User: Which surface of the Natronococcus multi-ubiquitin domain-containing protein does this antibody Fv cover?

Target: MPQSVIVNGEEILVGENTTITVLRKAAGISDETIAFYQTDNDVVRLLQDDDVITEQVPEGATIEFHPGQIGLRSEDHSNDTRR

Starting design: VH: QVQLVQSGAEVKKPGSSVKVSCKASGGSLNQFDVSWVRQAPGQGLEWMGWIRPVTGTTNYAQKFQGRVIITADESSNTAYMELNSLKSEDTAVYYCAKLPYPREVGGVIFTPSKNNIWGQGTMVTVSS VL: DIVLTQTPLSLPVSLGDQASISCRSSQSLLHSDGNTYLHWYLQKPGQSPKLLIYKVSNRFSGVPDRFSGSGSGTDFTLKISRVEAEDLGVYFCSQVDESPRVTFGAGTKLELK

Backbone model:
């Protein structure tokens, strides 16, 4: 069954194997942003690129993509890949 | 909010081509399809086609197939509509717009946006 | 392509009148997803069209409740319960098919008598 989530104020339907990576590509969203959703109790749940949306995100939740600490680390432009 | 800002008015001779630009601001062009709609003076709206910038795919209205080329440039966040072999009947205001319909990309279905997003229009006059 | 036929093409009114505009399609607009992508736009002179009603009956944000849309299949109606000066302009219906491909009605000019 497709699942409904909200991205950029728009309702979208995702399939049972749709990852955050797939959603980014489909929606044209930068991989430098942090993906998350907020629970009913205002708890922020971060989403990793390989997370399957139907497994990790409730029906009807808003998935947000914001510049974040990952973007700040990327802005360092160093050759270090570990930190 | 996403806004669409179009290039300025153009005067063209029959047989030539025109290329109108449509720059998105406040959001990425990759997040929606860009349609082109024209309106001859005193006439109705005529859909010409769309581009889905995230995949580069296009869909053209039959009337314009073979004469219209719609493209997008991700680096400048700009869509373009080129109309070839211009005739006096092509004199019109050309709009770019985000129109409300579902789109499917990579197995993800985007339901229609409630947003009312149209460029300001570009007058193209074709005269000898 | 799906043809949308609007009637009337010109609708002269007095302020405060009720107004009714028809949009008829050449084939059913029922989409395979169960929705009907029949929309109404208002275009005022010198402006881009503005979305008024989407998916038959849903008012766009900021649209007054004097506007209502109805219909199904091939027959659709936009109603204005009490016309105000700001409502004058040209009304277009539009549809989106499965492709998706878009068509517009020819427009109905709402104007003062």
């Amino acid at each position: 069954m497709p699942q409904s989530v909200i991205v950029n104020g728009e309702e979208i339907l995702v399939g049972e194997n749709t990852t955050i990576t797939v959603l980014r590509k489909a929606a044209g969203i930068s991989d430098e942003t942090i993906a998350f959703y907020q629970t009913d109790n205002d708890v922020v749940r971060l989403l990793q690129d390989d997370d399957v949306i139907t497994e990790q995100v409730p029906e009807g939740a808003t998935i947000e993509f914001h510049p974040g600490q990952i973007g700040l680390r990327s802005e360092d432009h160093s050759n270090d890949t570990r930190r | 909010q996403v806004q669409l800002v179009q290039s300025g008015a153009e005067v063209k001779k029959p047989g030539s081509s025109v290329k109108v630009s449509c720059k998105a601001s406040g959001g990425s062009l990759n997040q929606f399809d860009v349609s082109w709609v024209r309106q001859a003076p005193g006439q109705g709206l005529e859909w010409m086609g769309w581009i889905r910038p995230v995949t580069g795919t296009t869909n053209y209205a039959q009337k314009f197939q073979g004469r219209v080329i719609i493209t997008a440039d991700e680096s400048s966040n700009t869509a373009y509509m080129e109309l070839n072999s211009l005739k006096s009947e092509d004199t019109a205001v050309y709009y770019c717009a985000k129109l409300p319909y579902p789109r499917e990309v990579g197995g993800v279905i985007f339901t229609p946006s409630k947003n009312n997003i149209w460029g300001q229009g570009t007058m193209v006059t074709v005269s000898s | 392509d799906i043809v949308l036929t609007q009637t009337p093409l010109s609708l002269p009114v007095s302020l405060g009148d009720q107004a009714s505009i028809s949009c008829r399609s050449s084939q059913s607009l029922l989409h395979s997803d169960g929705n009907t992508y029949l929309h109404w736009y208002l275009q005022k002179p010198g402006q881009s069209p503005k979305l008024l009603i989407y998916k038959v009956s849903n008012r766009f944000s900021g649209v007054p409740d004097r506007f209502s849309g109805s219909g199904s299949g091939t027959d659709f109606t936009l109603k204005i319960s009490r016309v105000e000066a700001e409502d004058l302009g040209v009304y277009f219906c539009s549809q989106v098919d499965e492709s998706p491909r878009v068509t517009f009605g020819a427009g109905t000019k709402l104007e003062l008598k």

Expert: It covers a strand, Glu10 to Val14, and a helix carrying Ala26 and Ala27. VH makes the contacts, mostly through CDR-H3, whose Ile109 and Thr111 pair with the strand's backbone. Numbering is sequential along each chain. All structures and binding outcomes here are computed estimates, and none has been measured.

User: What happens with VH p.Ser28Leu + p.Ile109His + p.Phe110Tyr? Ser28 grazes target Gly28, Ile109 lies against target Leu13, and Phe110 covers target Ile12, Ala26 and Ala27.

Expert: This mutant is far inferior to the start by the score, with no reliable pose. Adding polar groups at two hydrophobic contacts may be costly.

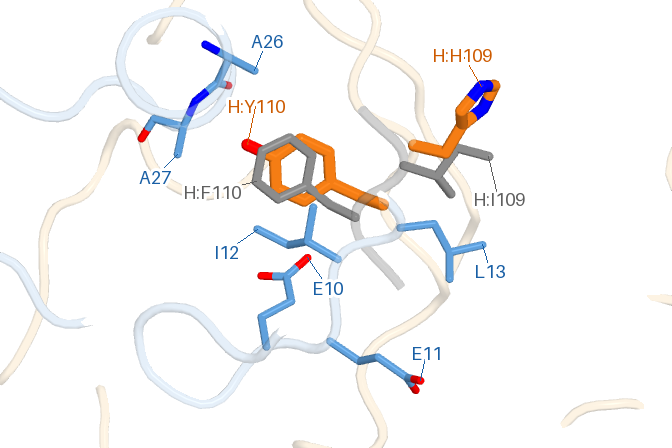
VH p.Phe110Tyr + p.Ile109His near target Ile12, Leu13 and Ala26, with old side chains gray, new ones orange and target residues blue. Throughout, dashed lines are the polar contacts of just the one model drawn; the text goes by what most predictions agree on, which may be fewer bonds.

User: And VH p.Lys98His + p.Val105Phe + p.Thr111Ile? Lys98 forms a salt bridge with target Glu10, Val105 touches target Ala26, and Thr111 hydrogen-bonds to target Glu11.

Expert: By the score, it is far inferior to the start, and its placement is uncertain. Histidine is mostly uncharged and isoleucine has no hydroxyl, so polar links to the strand may suffer.

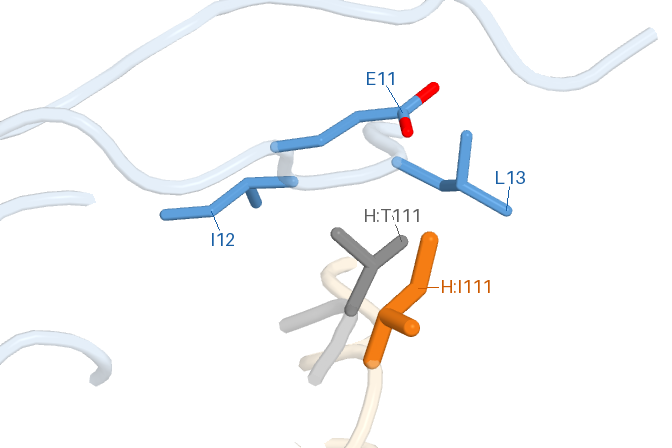
VH p.Thr111Ile beside target Glu11, Ile12 and Leu13.

User: What about VH p.Ser28Asn + p.Phe110Ile, changing the light contact with target Gly28 and the ring over target Ile12?

Expert: The pair is inferior to the start by the score. No dependable pose emerges, but isoleucine may span the strand and helix less well than a ring.

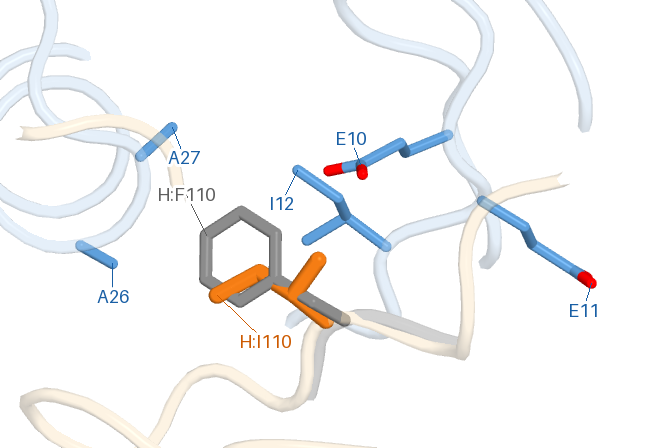
VH p.Phe110Ile near target Ile12, Ala26 and Ala27.

User: In VH p.Asn30Ser + p.Phe110Tyr + p.Thr111Tyr, the original residues meet target Gly28, the Ile12 patch and Glu11, respectively. How does it fare?

Expert: It is far inferior to the start by the score, without a settled binding mode. Two tyrosines could crowd the strand pairing.

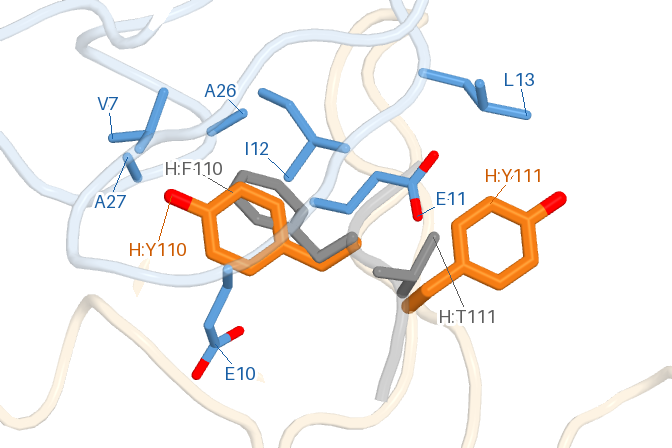
VH p.Phe110Tyr + p.Thr111Tyr by target Glu11, Ile12 and Leu13.

User: Consider VH p.Gly107Ile + p.Ile109Val. Gly107 brushes target Leu13 and Gly15, while Ile109 packs and pairs with Leu13.

Expert: The score shows it inferior to the start, and the pose is unresolved. Losing glycine may strain the loop, or valine may cover Leu13 less fully.

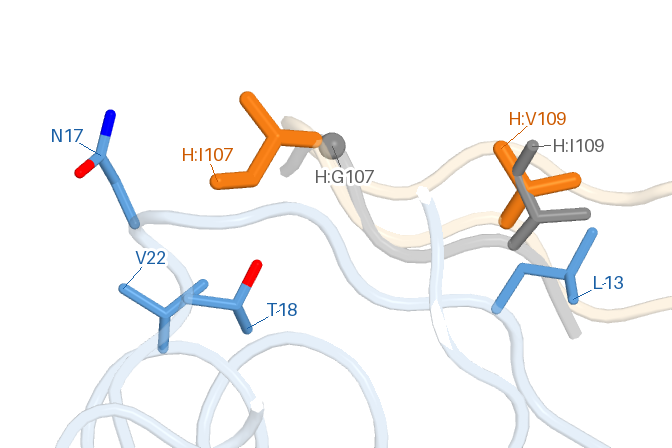
VH p.Ile109Val + p.Gly107Ile near target Leu13, Thr18 and Val22.

User: How about VH p.Thr57Glu + p.Lys98Arg? Thr57, in CDR-H2, has no lasting target contact, and Lys98 pairs with target Glu10.

Expert: This mutant is superior to the start by the score and becomes the best design so far. Arg98 keeps the salt bridge, and Glu57 makes no stable contact. Arginine's broad charged group may suit the carboxylate, though the gain could come from either mutation.

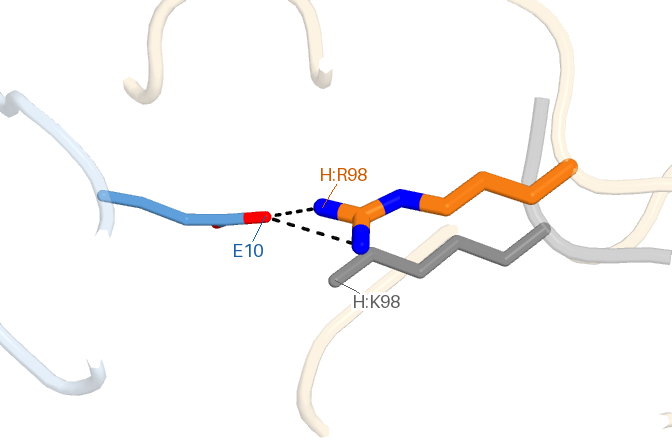
VH p.Lys98Arg with target Glu10.

User: On that background, what does VH p.Gly106Phe + p.Pro112Ala do? Gly106 skims target Val22, and Pro112 has no consistent contact.

Expert: It is superior by the score, so both mutations carry forward. Phe106 rests on target Lys25 and Ala26. Ala112 touches target Glu10 and hydrogen-bonds to it through its backbone. VH Phe110 also reaches Glu10, while VH Thr111 loses its packing against target Glu11. The ring plausibly covers more helix, and replacing proline frees a backbone NH, so both may contribute.

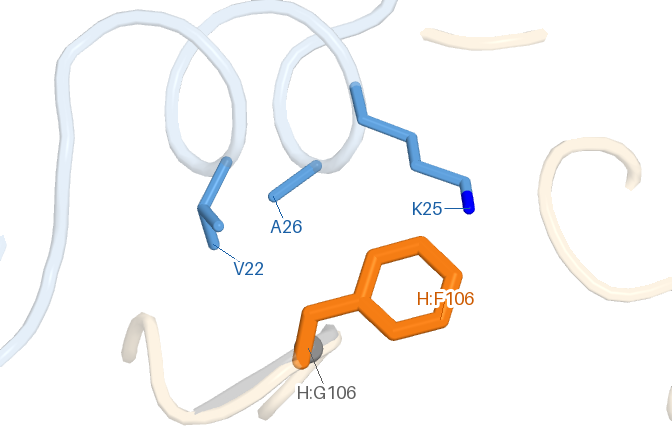
VH p.Gly106Phe by target Val22, Lys25 and Ala26.

User: Take VH p.Phe106Leu + p.Phe110Glu. Phe106 lies on the target's helix, and Phe110 spans target Glu10, Ile12, Ala26 and Ala27.

Expert: By the score, this is far inferior to the best design so far, with no trustworthy pose. Glutamate would put a negative charge on a hydrophobic patch next to acidic Glu10.

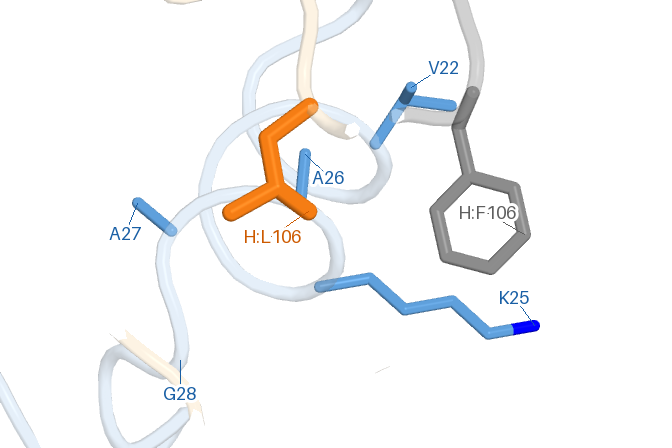
VH p.Phe106Leu, laid onto the earlier design's pose, near target Lys25 and Ala26.

User: What of VH p.Asn30Arg + p.Gly107Ala? Asn30 sits against target Gly28, and Gly107 lightly meets target Leu13 and Gly15.

Expert: It is far inferior to the best design so far by the score and cannot be placed reliably. Both Gly107 replacements accompany losses, suggesting the loop prefers glycine, but arginine's bulk could also matter.

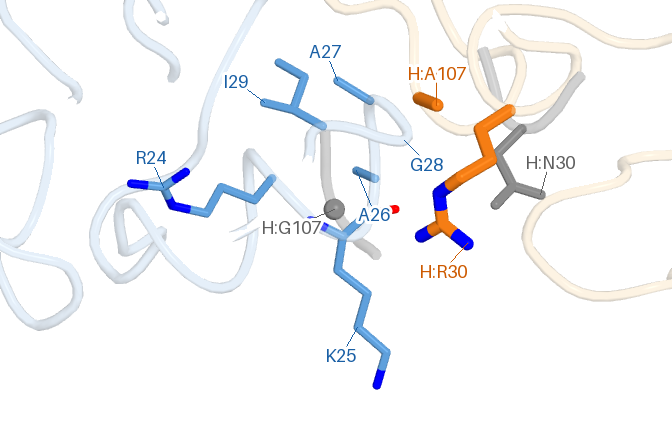
VH p.Gly107Ala + p.Asn30Arg, laid onto the earlier design's pose, near target Ala26, Ala27 and Gly28.

User: And VH p.Asn30Tyr + p.Phe110Tyr, at the contacts with target Gly28 and the Ile12 patch?

Expert: The score makes it far inferior to the best design so far, and its pose is doubtful. Every Tyr110 mutant fares badly, perhaps because the patch cannot accommodate a hydroxyl, though each carries other mutations.

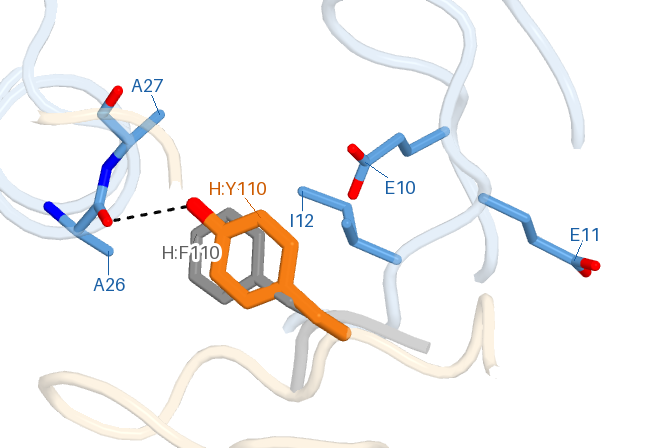
VH p.Phe110Tyr near target Glu10, Ile12 and Ala27.

User: How does VH p.Gln31Asn + p.Phe110Ser compare? Gln31 grazes target Asn8, Ala27 and Gly28, and Phe110 bridges strand and helix.

Expert: This mutant is far inferior to the best design so far by the score. Asn31 still brushes Asn8 and Ala27, while Ser110 trades the ring's packing for a hydrogen bond to target Glu10. VH Arg103 and Thr111 gain hydrogen bonds to target Ala26 and Glu11, respectively. However, VH Val108 leaves target Ile12, and VH Ala112 loses its bond to Glu10. The new polar contacts apparently cannot replace hydrophobic coverage.

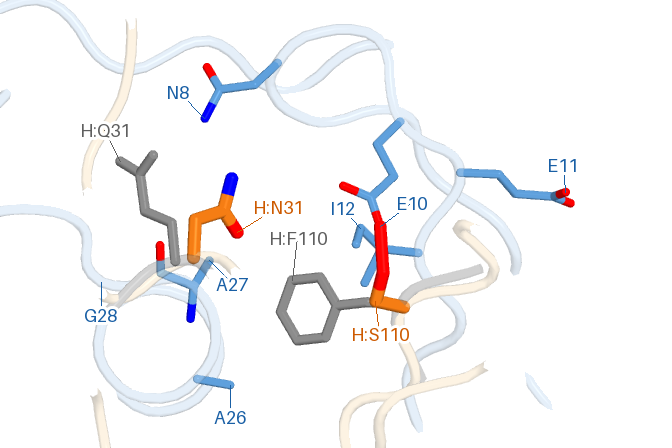
VH p.Phe110Ser + p.Gln31Asn near target Asn8, Glu10, Ile12 and Ala27.

User: What about VH p.Gln31Arg + p.Arg103Glu? Gln31 skims target Asn8, Ala27 and Gly28, and Arg103 only just reaches target Ala26.

Expert: It proves far inferior to the best design so far by the score, with no clear pose. Such light contacts do not explain the loss.

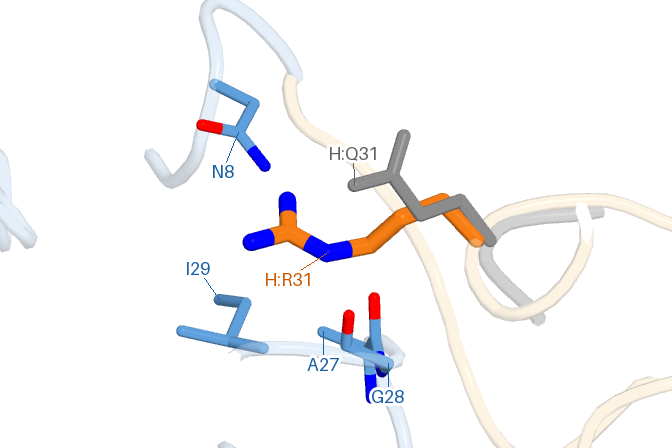
VH p.Gln31Arg, laid onto the earlier design's pose, near target Asn8, Ala27 and Gly28.

User: Suppose VH p.Asn30Asp + p.Phe110Val replaces the residues on target Gly28 and the Ile12 patch?

Expert: By the score, the result is far inferior to the best design so far, and its placement is unreliable. Valine is hydrophobic but probably too short to cover both strand and helix. Aspartate's charge may add to the cost.

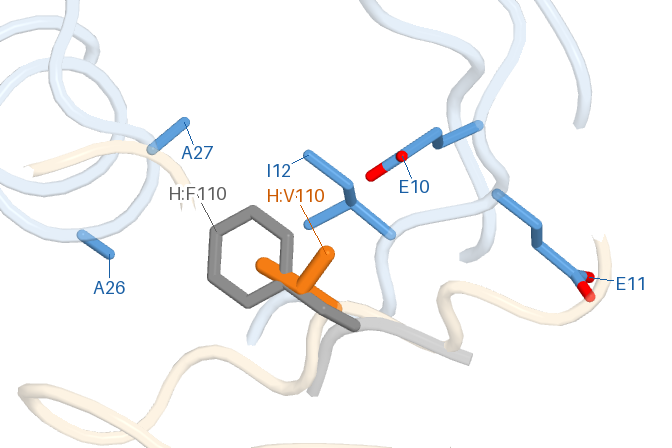
VH p.Phe110Val near target Ile12, Ala26 and Ala27.

User: How does VH p.Glu104Lys + p.Val105Ile + p.Lys114Gln fare? Val105 touches target Ala26, and the other two have no persistent contact.

Expert: It is superior to the best design so far by the score and takes its place. Ile105 stays on Ala26, Lys104 and Gln114 form no lasting contacts, and VH Arg98 loses its salt bridge to target Glu10. A larger aliphatic group or the redistributed charge may help, but the contacts do not settle which.

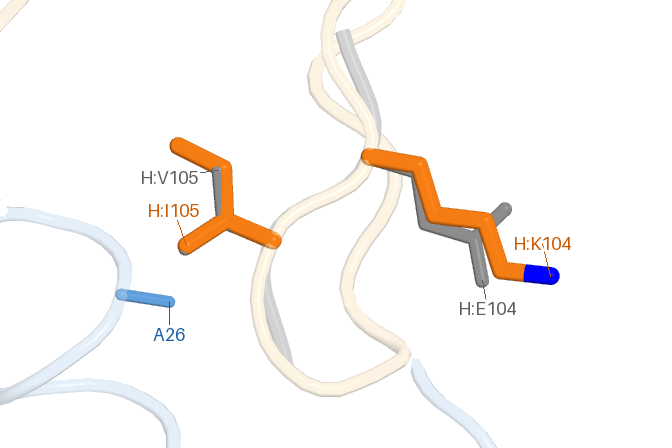
VH p.Val105Ile + p.Glu104Lys with target Ala26.

User: And VH p.Val54Gln + p.Phe106Leu? Val54 brushes target Lys25 through Gly28, and Phe106 rests on Lys25 and Ala26.

Expert: This pair is inferior to the best design so far by the score. Gln54 hydrogen-bonds to the backbone of target Ala26, and Leu106 keeps both helix contacts. Leucine may cover less surface, or partly burying glutamine may cost more than its bond returns.

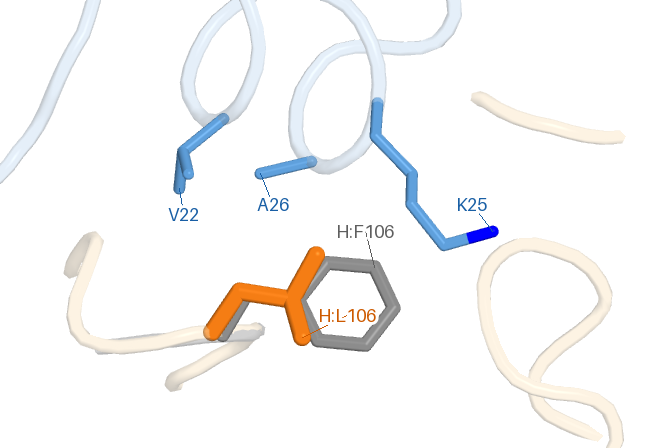
VH p.Phe106Leu by target Val22, Lys25 and Ala26.

User: What happens with VH p.Asn30Trp + p.Thr111Phe? Asn30 now only grazes target Ala27 and Gly28. Thr111 hydrogen-bonds to target Glu10 and Glu11 and lies against Glu11 and Leu13.

Expert: The mutant is far inferior to the best design so far by the score, with no credible pose. As with isoleucine and tyrosine, position 111 loses a small hydroxyl-bearing side chain that may secure the strand pairing. Tryptophan's bulk could also interfere.

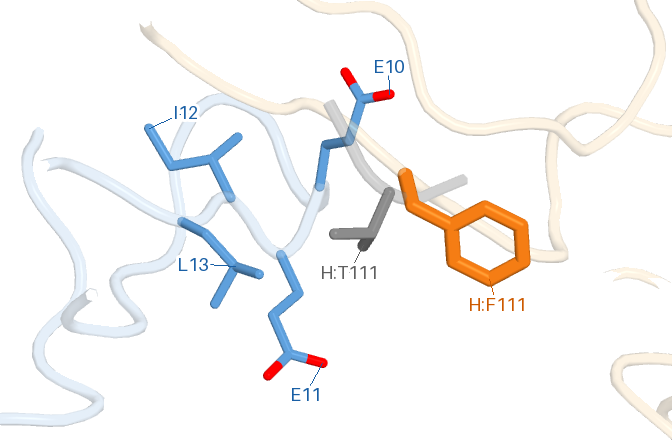
VH p.Thr111Phe beside target Glu10, Glu11 and Leu13.

User: Which design is best overall, and what does this target want?

Expert: The best carries VH p.Thr57Glu + p.Lys98Arg + p.Glu104Lys + p.Val105Ile + p.Gly106Phe + p.Pro112Ala + p.Lys114Gln, with VL unchanged. It is far superior to the start by the score, and its interface is confidently predicted.

Final design: VH: QVQLVQSGAEVKKPGSSVKVSCKASGGSLNQFDVSWVRQAPGQGLEWMGWIRPVTGETNYAQKFQGRVIITADESSNTAYMELNSLKSEDTAVYYCARLPYPRKIFGVIFTASQNNIWGQGTMVTVSS VL: DIVLTQTPLSLPVSLGDQASISCRSSQSLLHSDGNTYLHWYLQKPGQSPKLLIYKVSNRFSGVPDRFSGSGSGTDFTLKISRVEAEDLGVYFCSQVDESPRVTFGAGTKLELK

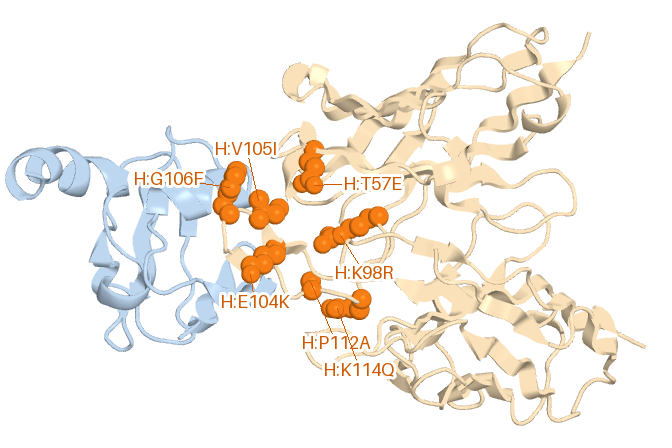
The whole final complex, with the target pale blue, the binder pale orange and side chains that differ from the start as orange spheres.

The predictions favor a CDR-H3 that pairs with the target's strand and lays hydrophobic side chains on its helix. Along the strand, that means VH Ile109 on target Leu13, a small hydroxyl-bearing VH Thr111 at target Glu11, and a free backbone NH at VH Ala112 for target Glu10. VH Val108 and Phe110 span target Ile12 and Ala26, while VH Ile105 and an aromatic Phe106 extend over the helix. The salt bridge to Glu10 appears dispensable.

They disfavor smaller, polar or charged residues at VH 110, bulk at VH 111, and replacing VH Gly107 or Asn30. Because every mutant combines mutations, these preferences for single positions remain inferences.